The target is a zinc finger CHC2-type domain-containing protein from Lachnospiraceae.

Target sequence: MFTLLQENVITIWKDKEDLNLNIFKEVKSAVSVKDAAIFYGMNLNRNGLCQCPFHNDKTPSLKVDIRYYCFGCGATGDVVDFVGKLFSLPPLAAANKIANDFGLDCGVLSPHKQSSKPTKQNSIILQKNNEYQIQRAFDLYVRDALFSLHEYREKLRMFKQNYAPTMEQGLDNCHPLFEEALMNLDRIDWMIDELTFGYRDEQINFINTYKGEIENVKRRNEELN

Starting minibinder sequence: MLVNPDPTFREVIRQAERVAKQLVRDNPELRHVFPGDKNFYKFKLKVYKRFLAENRELREARQ

Structure prediction before any mutation:
């Protein structure tokens, strides 16, 4: 019974989304985690290790090759997982980013240039017109946004726990706060991950795209306090 | 694998949610339905409704 239900759900979604299967296969066969790490600006040391971007790493502990593994925090996965975690992207978006950045639609992937740290552009950016103050204000906004998202997540967790309906009530007659938790908890978790693990440019893009949702979360927190 | 013959609503939903996330994690054809995507809630609802329907059928069959 349970296994048949799982198979039915997979079949329904497979019928709608068959066209996307090839991009994951193509990307994984063409681009290693090592290739991605070099392309996105990580420095590999002599032992094939780099600083892990997924935890506060003071020494190189991330091994990259076809897959990645961090000896410090245990993070692991394939290149889609790696780029997805680096840029806080869902798997399809991560695969599309890899394909676009490495030019997979244009044929055989060319070796990308040996990556060095992007140091020369930082001095130009940092020297213009109080750039430090702008960056500080942005960091405070991100911190405040994350605080608001975490606050709402804890409220949603409480609603899910405390307002669960009975079997007789079901989903059609459940408490509005329970429904709100079911609708929003995974999205809020995703938003937190995007802002927590994103590089500066990705955080900027995320906020520009989703500022309205972040402001709605702040407003909802005020309503629920 | 035996299903609890008389689960509470919370137990059914918790199980369905775990299954929905496991399906996305374990099946490459479903990776585009990530937990933050707006369609993930729609996907979860399909799983919830199926689990609730199966539980109702099992209860009725015991009558």
């Amino acid at each position: 019974m349970f296994t048949l239900l799982q198979e039915n759900v997979i079949t329904i979604w497979k019928d709608k989304e068959d066209l996307n299967l090839n991009i994951f296969k193509e990307v994984k066969s063409a681009v290693s985690v090592k290739d991605a790490a070099i392309f996105y600006g990580m420095n590999l040391n002599r032992n094939g290790l780099c600083q892990c971007p997924f935890h506060n790493d003071k020494t190189p502990s991330l091994k990259v090759d076809i897959r990645y593994y961090c000896f410090g925090c245990g993070a692991t996965g394939d290149v889609v997982d790696f780029v997805g975690k680096l840029f806080s992207l869902p798997p399809l978006a991560a695969a599309n980013k890899i394909a676009n950045d490495f030019g997979l639609d244009c044929g055989v992937l060319s070796p990308h240039k040996q990556s060095s740290k992007p140091t020369k552009q930082n001095s130009i950016i940092l020297q213009k017109n109080n750039e430090y103050q702008i960056q500080r204000a942005f960091d405070l906004y991100v911190r405040d946004a994350l605080f608001s998202l975490h606050e709402y997540r804890e409220k949603l967790r409480m609603f899910k726990q405390n307002y669960a309906p009975t079997m007789e009530q079901g989903l059609d007659n459940c408490h509005p706060l329970f429904e709100e938790a079911l609708m929003n908890l995974d999205r809020i978790d995703w938003m937190i991950d995007e802002l927590t693990f994103g590089y500066r440019d990705e955080q900027i893009n995320f906020i520009n795209t989703y500022k309205g949702e972040i402001e709605n979360v702040k407003r909802r927190n005020e309503e629920l306090n | 694998m035996l299903v609890n013959p008389d689960p509470t609503f919370r137990e059914v939903i918790r199980q369905a949610e775990r299954v929905a996330k496991q399906l996305v994690r374990d099946n490459p054809e479903l990776r585009h339905v990530f937990p933050g995507d707006k369609n993930f809630y729609k996907f979860k609802l399909k799983v919830y409704k199926r689990f609730l329907a199966e539980n109702r059928e099992l209860r009725e069959a015991r009558q």

All structures and outcomes described here were computed from predicted models of the binding interface, and none was measured.

## Design 1: Thr8 to Trp

Replacing the binder's loop residue Thr8 with Trp was predicted to impair binding. Threonine had only grazed the target's Met167, and the tryptophan variant could not be placed reliably, so its contacts offered no explanation. The starting design remained the current lead.

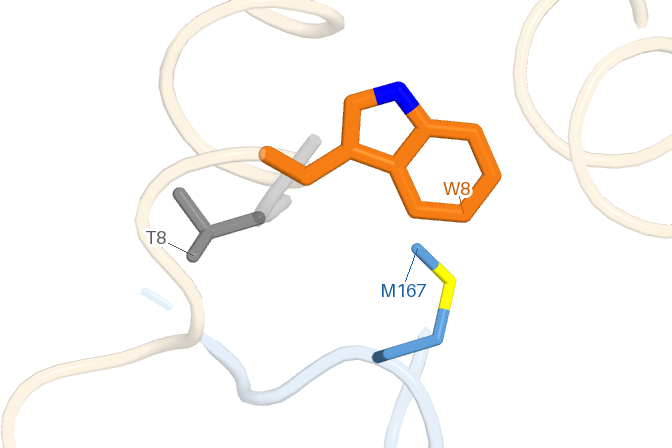
Thr8 to Trp near the target's Met167, with the old side chain in gray, the new one in orange and target residues in blue. Only one of the repeated predictions is pictured each time, with dashes for its possible hydrogen bonds; the text goes by what most predictions agree on, which may be fewer bonds.

## Design 2: Arg10 to Leu

The replacement of Arg10 with Leu, in the binder's first helix, was expected to enhance affinity greatly. Arginine had rested against the target's Ala164 alone, whereas leucine also met Lys160, Gln161 and Phe178. The binder shifted, and its Arg14 gained a hydrogen bond to the target's Gln161. A compact hydrocarbon side chain probably suited this patch, covering nonpolar surface without bringing a positive charge near Lys160. This design became the current lead.

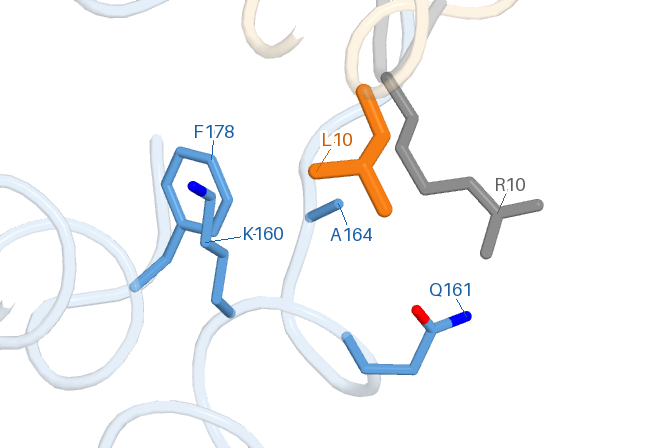
Arg10 to Leu among the target's Lys160, Gln161, Ala164 and Phe178.

## Design 3: Leu10 to Trp

With Leu10 changed to Trp, the modelled interaction got weaker. Tryptophan kept contact with the target's Lys160, Ala164 and Phe178 but lost Gln161. The binder also moved: its Arg14 and Lys44 lost their hydrogen bonds to the target's Gln161 and Leu182 backbone, respectively, and its Phe40 left the target's Asp186. The large indole ring apparently fitted only at a cost elsewhere, and Leu10 was retained.

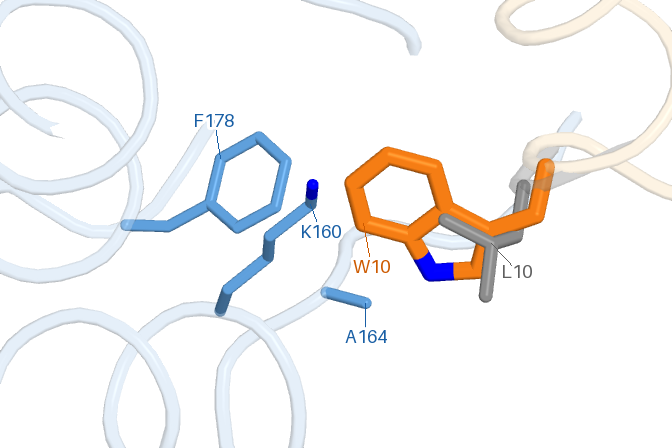
Leu10 to Trp beside the target's Lys160, Ala164 and Phe178, with the old binder laid onto the new pose.

## Design 4: Thr8 to Ile

Changing Thr8 to Ile was computed to be unfavorable. Isoleucine sat more fully against the target's Met167. The binder's Leu2 also reached the target's Asn162, while binder Asp6 met target Thr166 and hydrogen-bonded to the Met167 backbone. Against these gains, the target's Gln161 lost contact with the binder's Leu10 and Arg14. Poorer seating of Leu10 may have outweighed the additions, and Thr8 was kept.

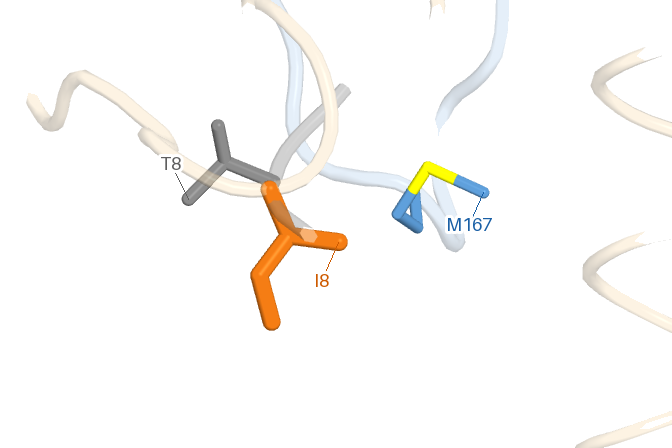
Thr8 to Ile next to the target's Met167.

## Design 5: Lys44 to Tyr

Replacing Lys44 with Tyr, in the second helix, made the binder less likely to bind, by the model. Lysine had formed a salt bridge with the target's Asp186 and a hydrogen bond to the backbone of Leu182. Tyrosine made neither and merely brushed Asp186. A neutral ring was presumably a poor substitute for a flexible, positively charged side chain that served both partners. The current lead kept Lys44.

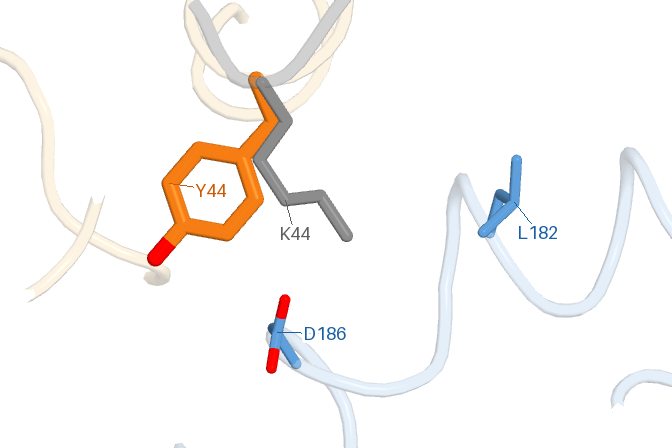
Lys44 to Tyr with the target's Leu182 and Asp186.

## Design 6: Phe9 to Tyr

The replacement of Phe9 with Tyr, in the first helix, was predicted to impair binding severely. Phenylalanine had nestled among the target's loop residues Pro165, Thr166, Met167, Gly170 and Leu171, together with helical Phe178. Tyrosine lost Gly170, Leu171 and Phe178. In the shifted complex, the binder's Ile13 reached the target's Phe178, while binder Val12 left target Met167. The added hydroxyl was probably too polar or too bulky for this largely hydrophobic site, and Phe9 stayed.

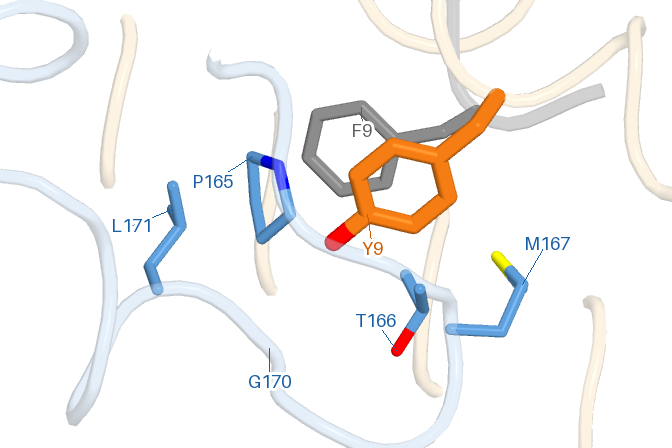
Phe9 to Tyr by the target's Pro165, Thr166, Met167, Gly170 and Leu171, with the old binder laid onto the new pose.

## Design 7: Phe9 to Trp

Changing Phe9 to Trp was expected to reduce affinity sharply. Whereas phenylalanine had a defined seat between the target's loop and Phe178, no dependable arrangement emerged for tryptophan. Taken with the tyrosine result, this suggested a site with little room beyond a phenyl ring. The current lead was unchanged.

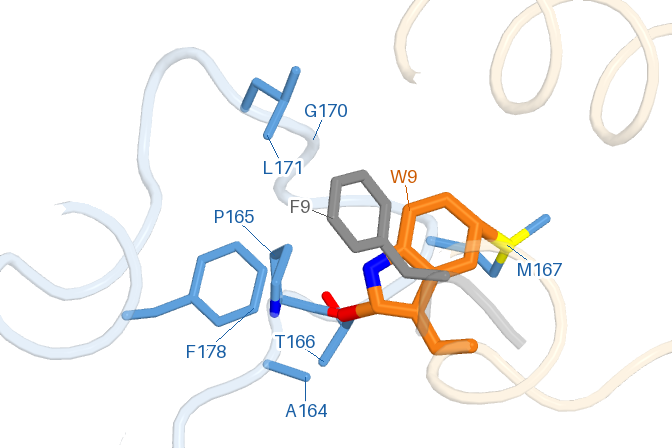
Phe9 to Trp with the target's Ala164, Pro165, Thr166, Met167, Gly170, Leu171 and Phe178.

## Design 8: Leu10 to Tyr

When Leu10 was replaced with Tyr, the modelled interaction became much weaker. Of leucine's target partners, tyrosine retained only Lys160. The binder also lost the contacts from its Phe9, Val12 and Arg14 to the target's Thr166, Met167 and Gln161, respectively. Since the larger tryptophan had cost less, size alone was an unlikely explanation, and leucine's branched shape and nonpolar character probably both mattered. Leu10 was again retained.

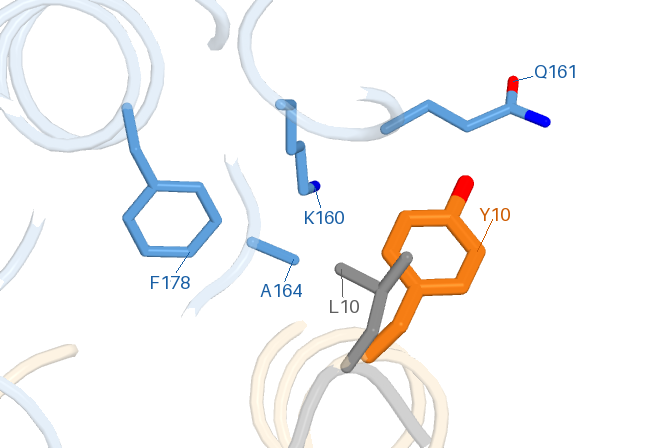
Leu10 to Tyr among the target's Lys160, Gln161, Ala164 and Phe178.

## Design 9: Arg14 to Gln

Replacing Arg14 with Gln, in the first helix, was predicted to improve binding substantially. Arginine had hydrogen-bonded to the target's Gln161, yet glutamine made no persistent contact, and the binder's Val12 parted from the target's Met167. These losses did not explain the gain. Removing positive charge near the target's Lys160 may have helped, but that remained conjecture. The design, carrying Leu10 and Gln14, became the current lead.

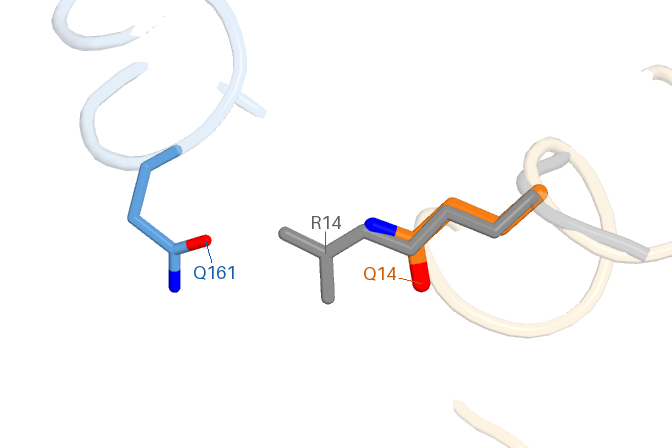
Arg14 to Gln near the target's Gln161.

## Design 10: Lys49 to Arg

The change from Lys49 to Arg, in the second helix, was computed to be unfavorable. Arginine preserved the charge and lay against the target's Leu171, which lysine had scarcely reached. The closer contact left the outcome unexplained, and Lys49 was kept.

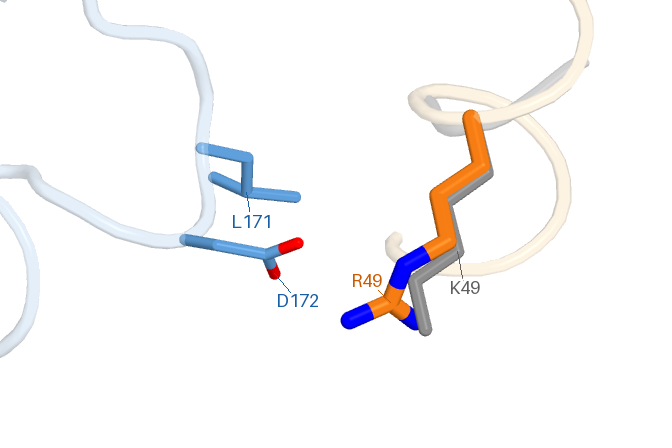
Lys49 to Arg beside the target's Leu171 and Asp172.

## Design 11: Pro35 to His

With its loop residue Pro35 changed to His, the binder was less likely to bind, by the model. Proline had skimmed the target's Asp186 and Arg187. Histidine instead leaned on the target's Trp190, which lost its contact with the binder's Phe34. This may have been a poor exchange of ring partners, and removing proline may also have loosened the loop. Pro35 remained.

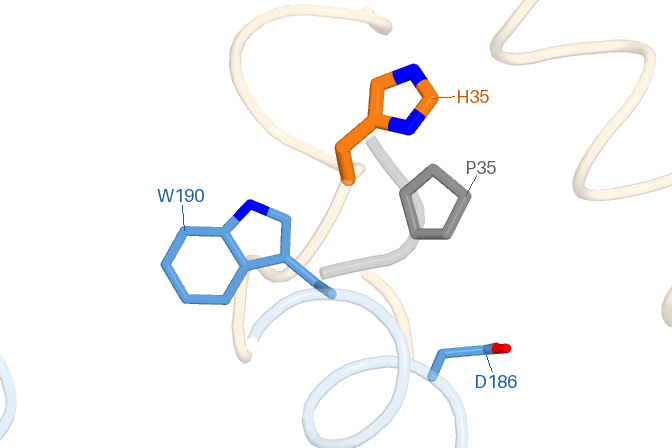
Pro35 to His with the target's Asp186 and Trp190.

## Design 12: Tyr48 to Arg

Replacing Tyr48 with Arg, in the second helix, was expected to reduce affinity greatly. Tyrosine had spanned the target's Leu171 and Leu182, but arginine reached only Leu182. The binder's Leu10 and Phe40 separated from the target's Phe178 and Asp186, respectively, and binder Lys44 lost its hydrogen bond to the target backbone. An aromatic ring likely suited the leucines better than a charged group and steadied the surrounding interface. The current lead kept Tyr48.

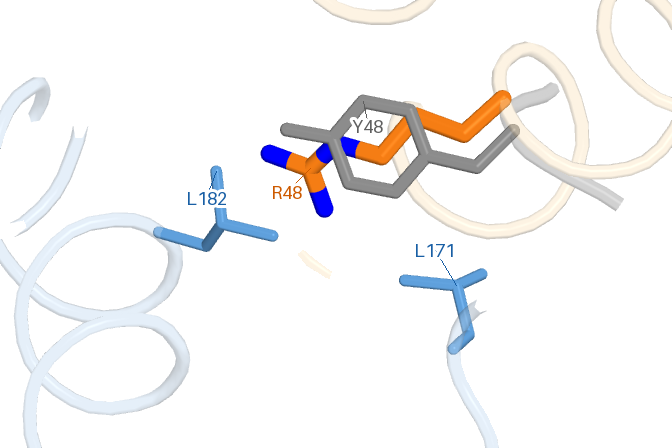
Tyr48 to Arg by the target's Leu171 and Leu182.

## Design 13: Ile13 to Trp

The modelled interaction weakened when Ile13, in the first helix, was changed to Trp. Tryptophan made fuller contact with the target's Leu182, and the binder's Val12 regained target Met167. However, binder Phe9 lost target Thr166, binder Leu10 lost target Gln161, and binder Lys44 lost its hydrogen bond. The binder's Glu17 also approached the target's Asp186, bringing negative charges together. The extra bulk seemed to disturb more useful interactions than it created, and Ile13 stayed.

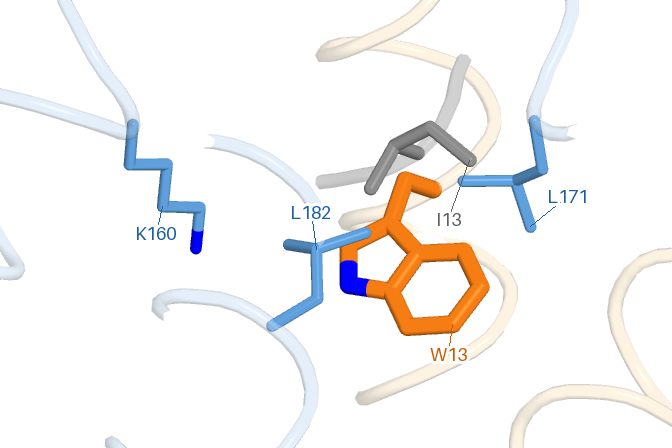
Ile13 to Trp with the target's Lys160, Leu171 and Leu182.

## Design 14: Pro7 to Met

Replacing the binder's loop residue Pro7 with Met was predicted to improve binding. Both residues made only glancing contact with the target's Met167, and the binder's Leu52 lost its own contact with that residue, so the contacts did not account for the gain. Greater backbone freedom just before Phe9 was one possible cause. Met7 joined Leu10 and Gln14 in the current lead.

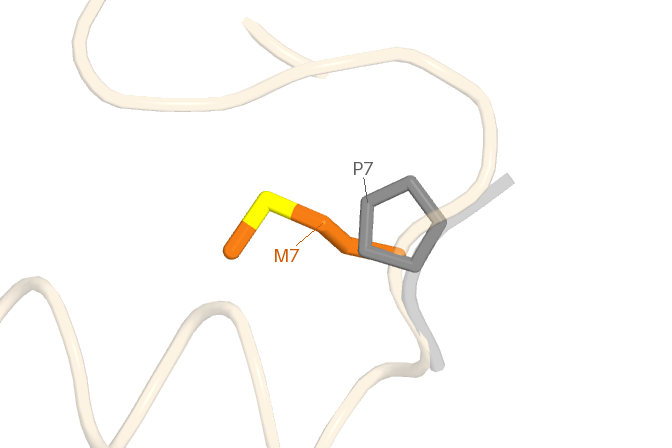
Pro7 to Met, with no target residue close enough to be drawn.

## Design 15: Asn55 to Trp

Changing Asn55 to Trp, in the second helix, left predicted binding essentially unchanged. Tryptophan settled against the target's Met167, which asparagine had only brushed. The binder's Arg56 also met that methionine, while its Phe9 lost touch with it. Gains and losses may have cancelled, and the replacement was not carried forward.

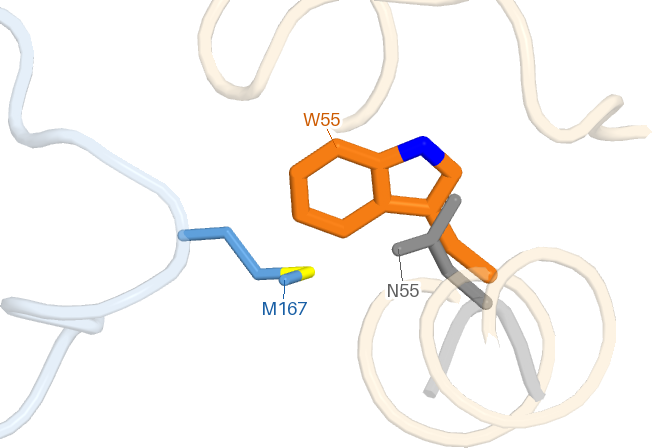
Asn55 to Trp next to the target's Met167.

## What the predictions favored

Design 14 was the best overall. It combined Pro7 to Met, Arg10 to Leu and Arg14 to Gln, had a confidently modelled interface, and was predicted to bind far better than the starting design.

Final sequence: MLVNPDMTFLEVIQQAERVAKQLVRDNPELRHVFPGDKNFYKFKLKVYKRFLAENRELREARQ

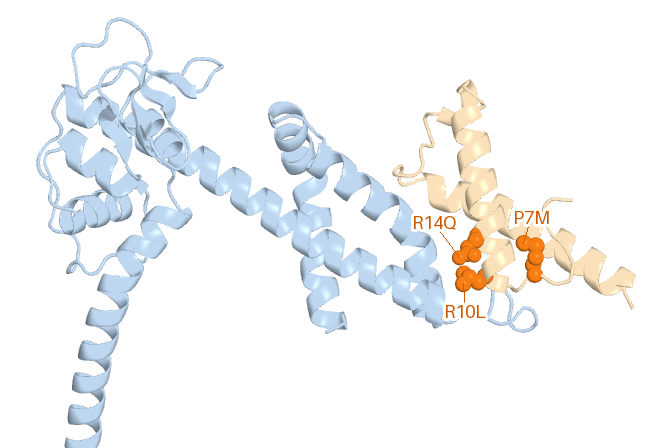
The final complex, with the target in pale blue, the binder in pale orange, and the side chains of binder Met7, Leu10 and Gln14 as orange spheres.

The predictions favored closely fitting hydrophobic side chains at three binder positions: Phe9 against the target's loop from Pro165 to Leu171, Leu10 against the patch around Ala164 and Phe178, and Tyr48 across Leu171 and Leu182. They also favored lysine at binder position 44, paired with the target's Asp186. Met7 and Gln14 were preferred in the binder despite making little or no contact.

The final model also held salt bridges from binder Glu17 and Lys21 to target Lys160 and Asp186, respectively. Binder Phe34 lay against target Trp190, and binder Tyr41 against target Leu182 and Met183. These positions were never varied, so their importance remained untested.

By the model, the choices to avoid were rings larger than phenyl at binder position 9, arginine or bulky aromatics at 10, tyrosine at 44 and arginine at 48. Added contact at positions 8, 13, 35, 49 and 55 brought no predicted benefit, and often came at the expense of contacts already in place.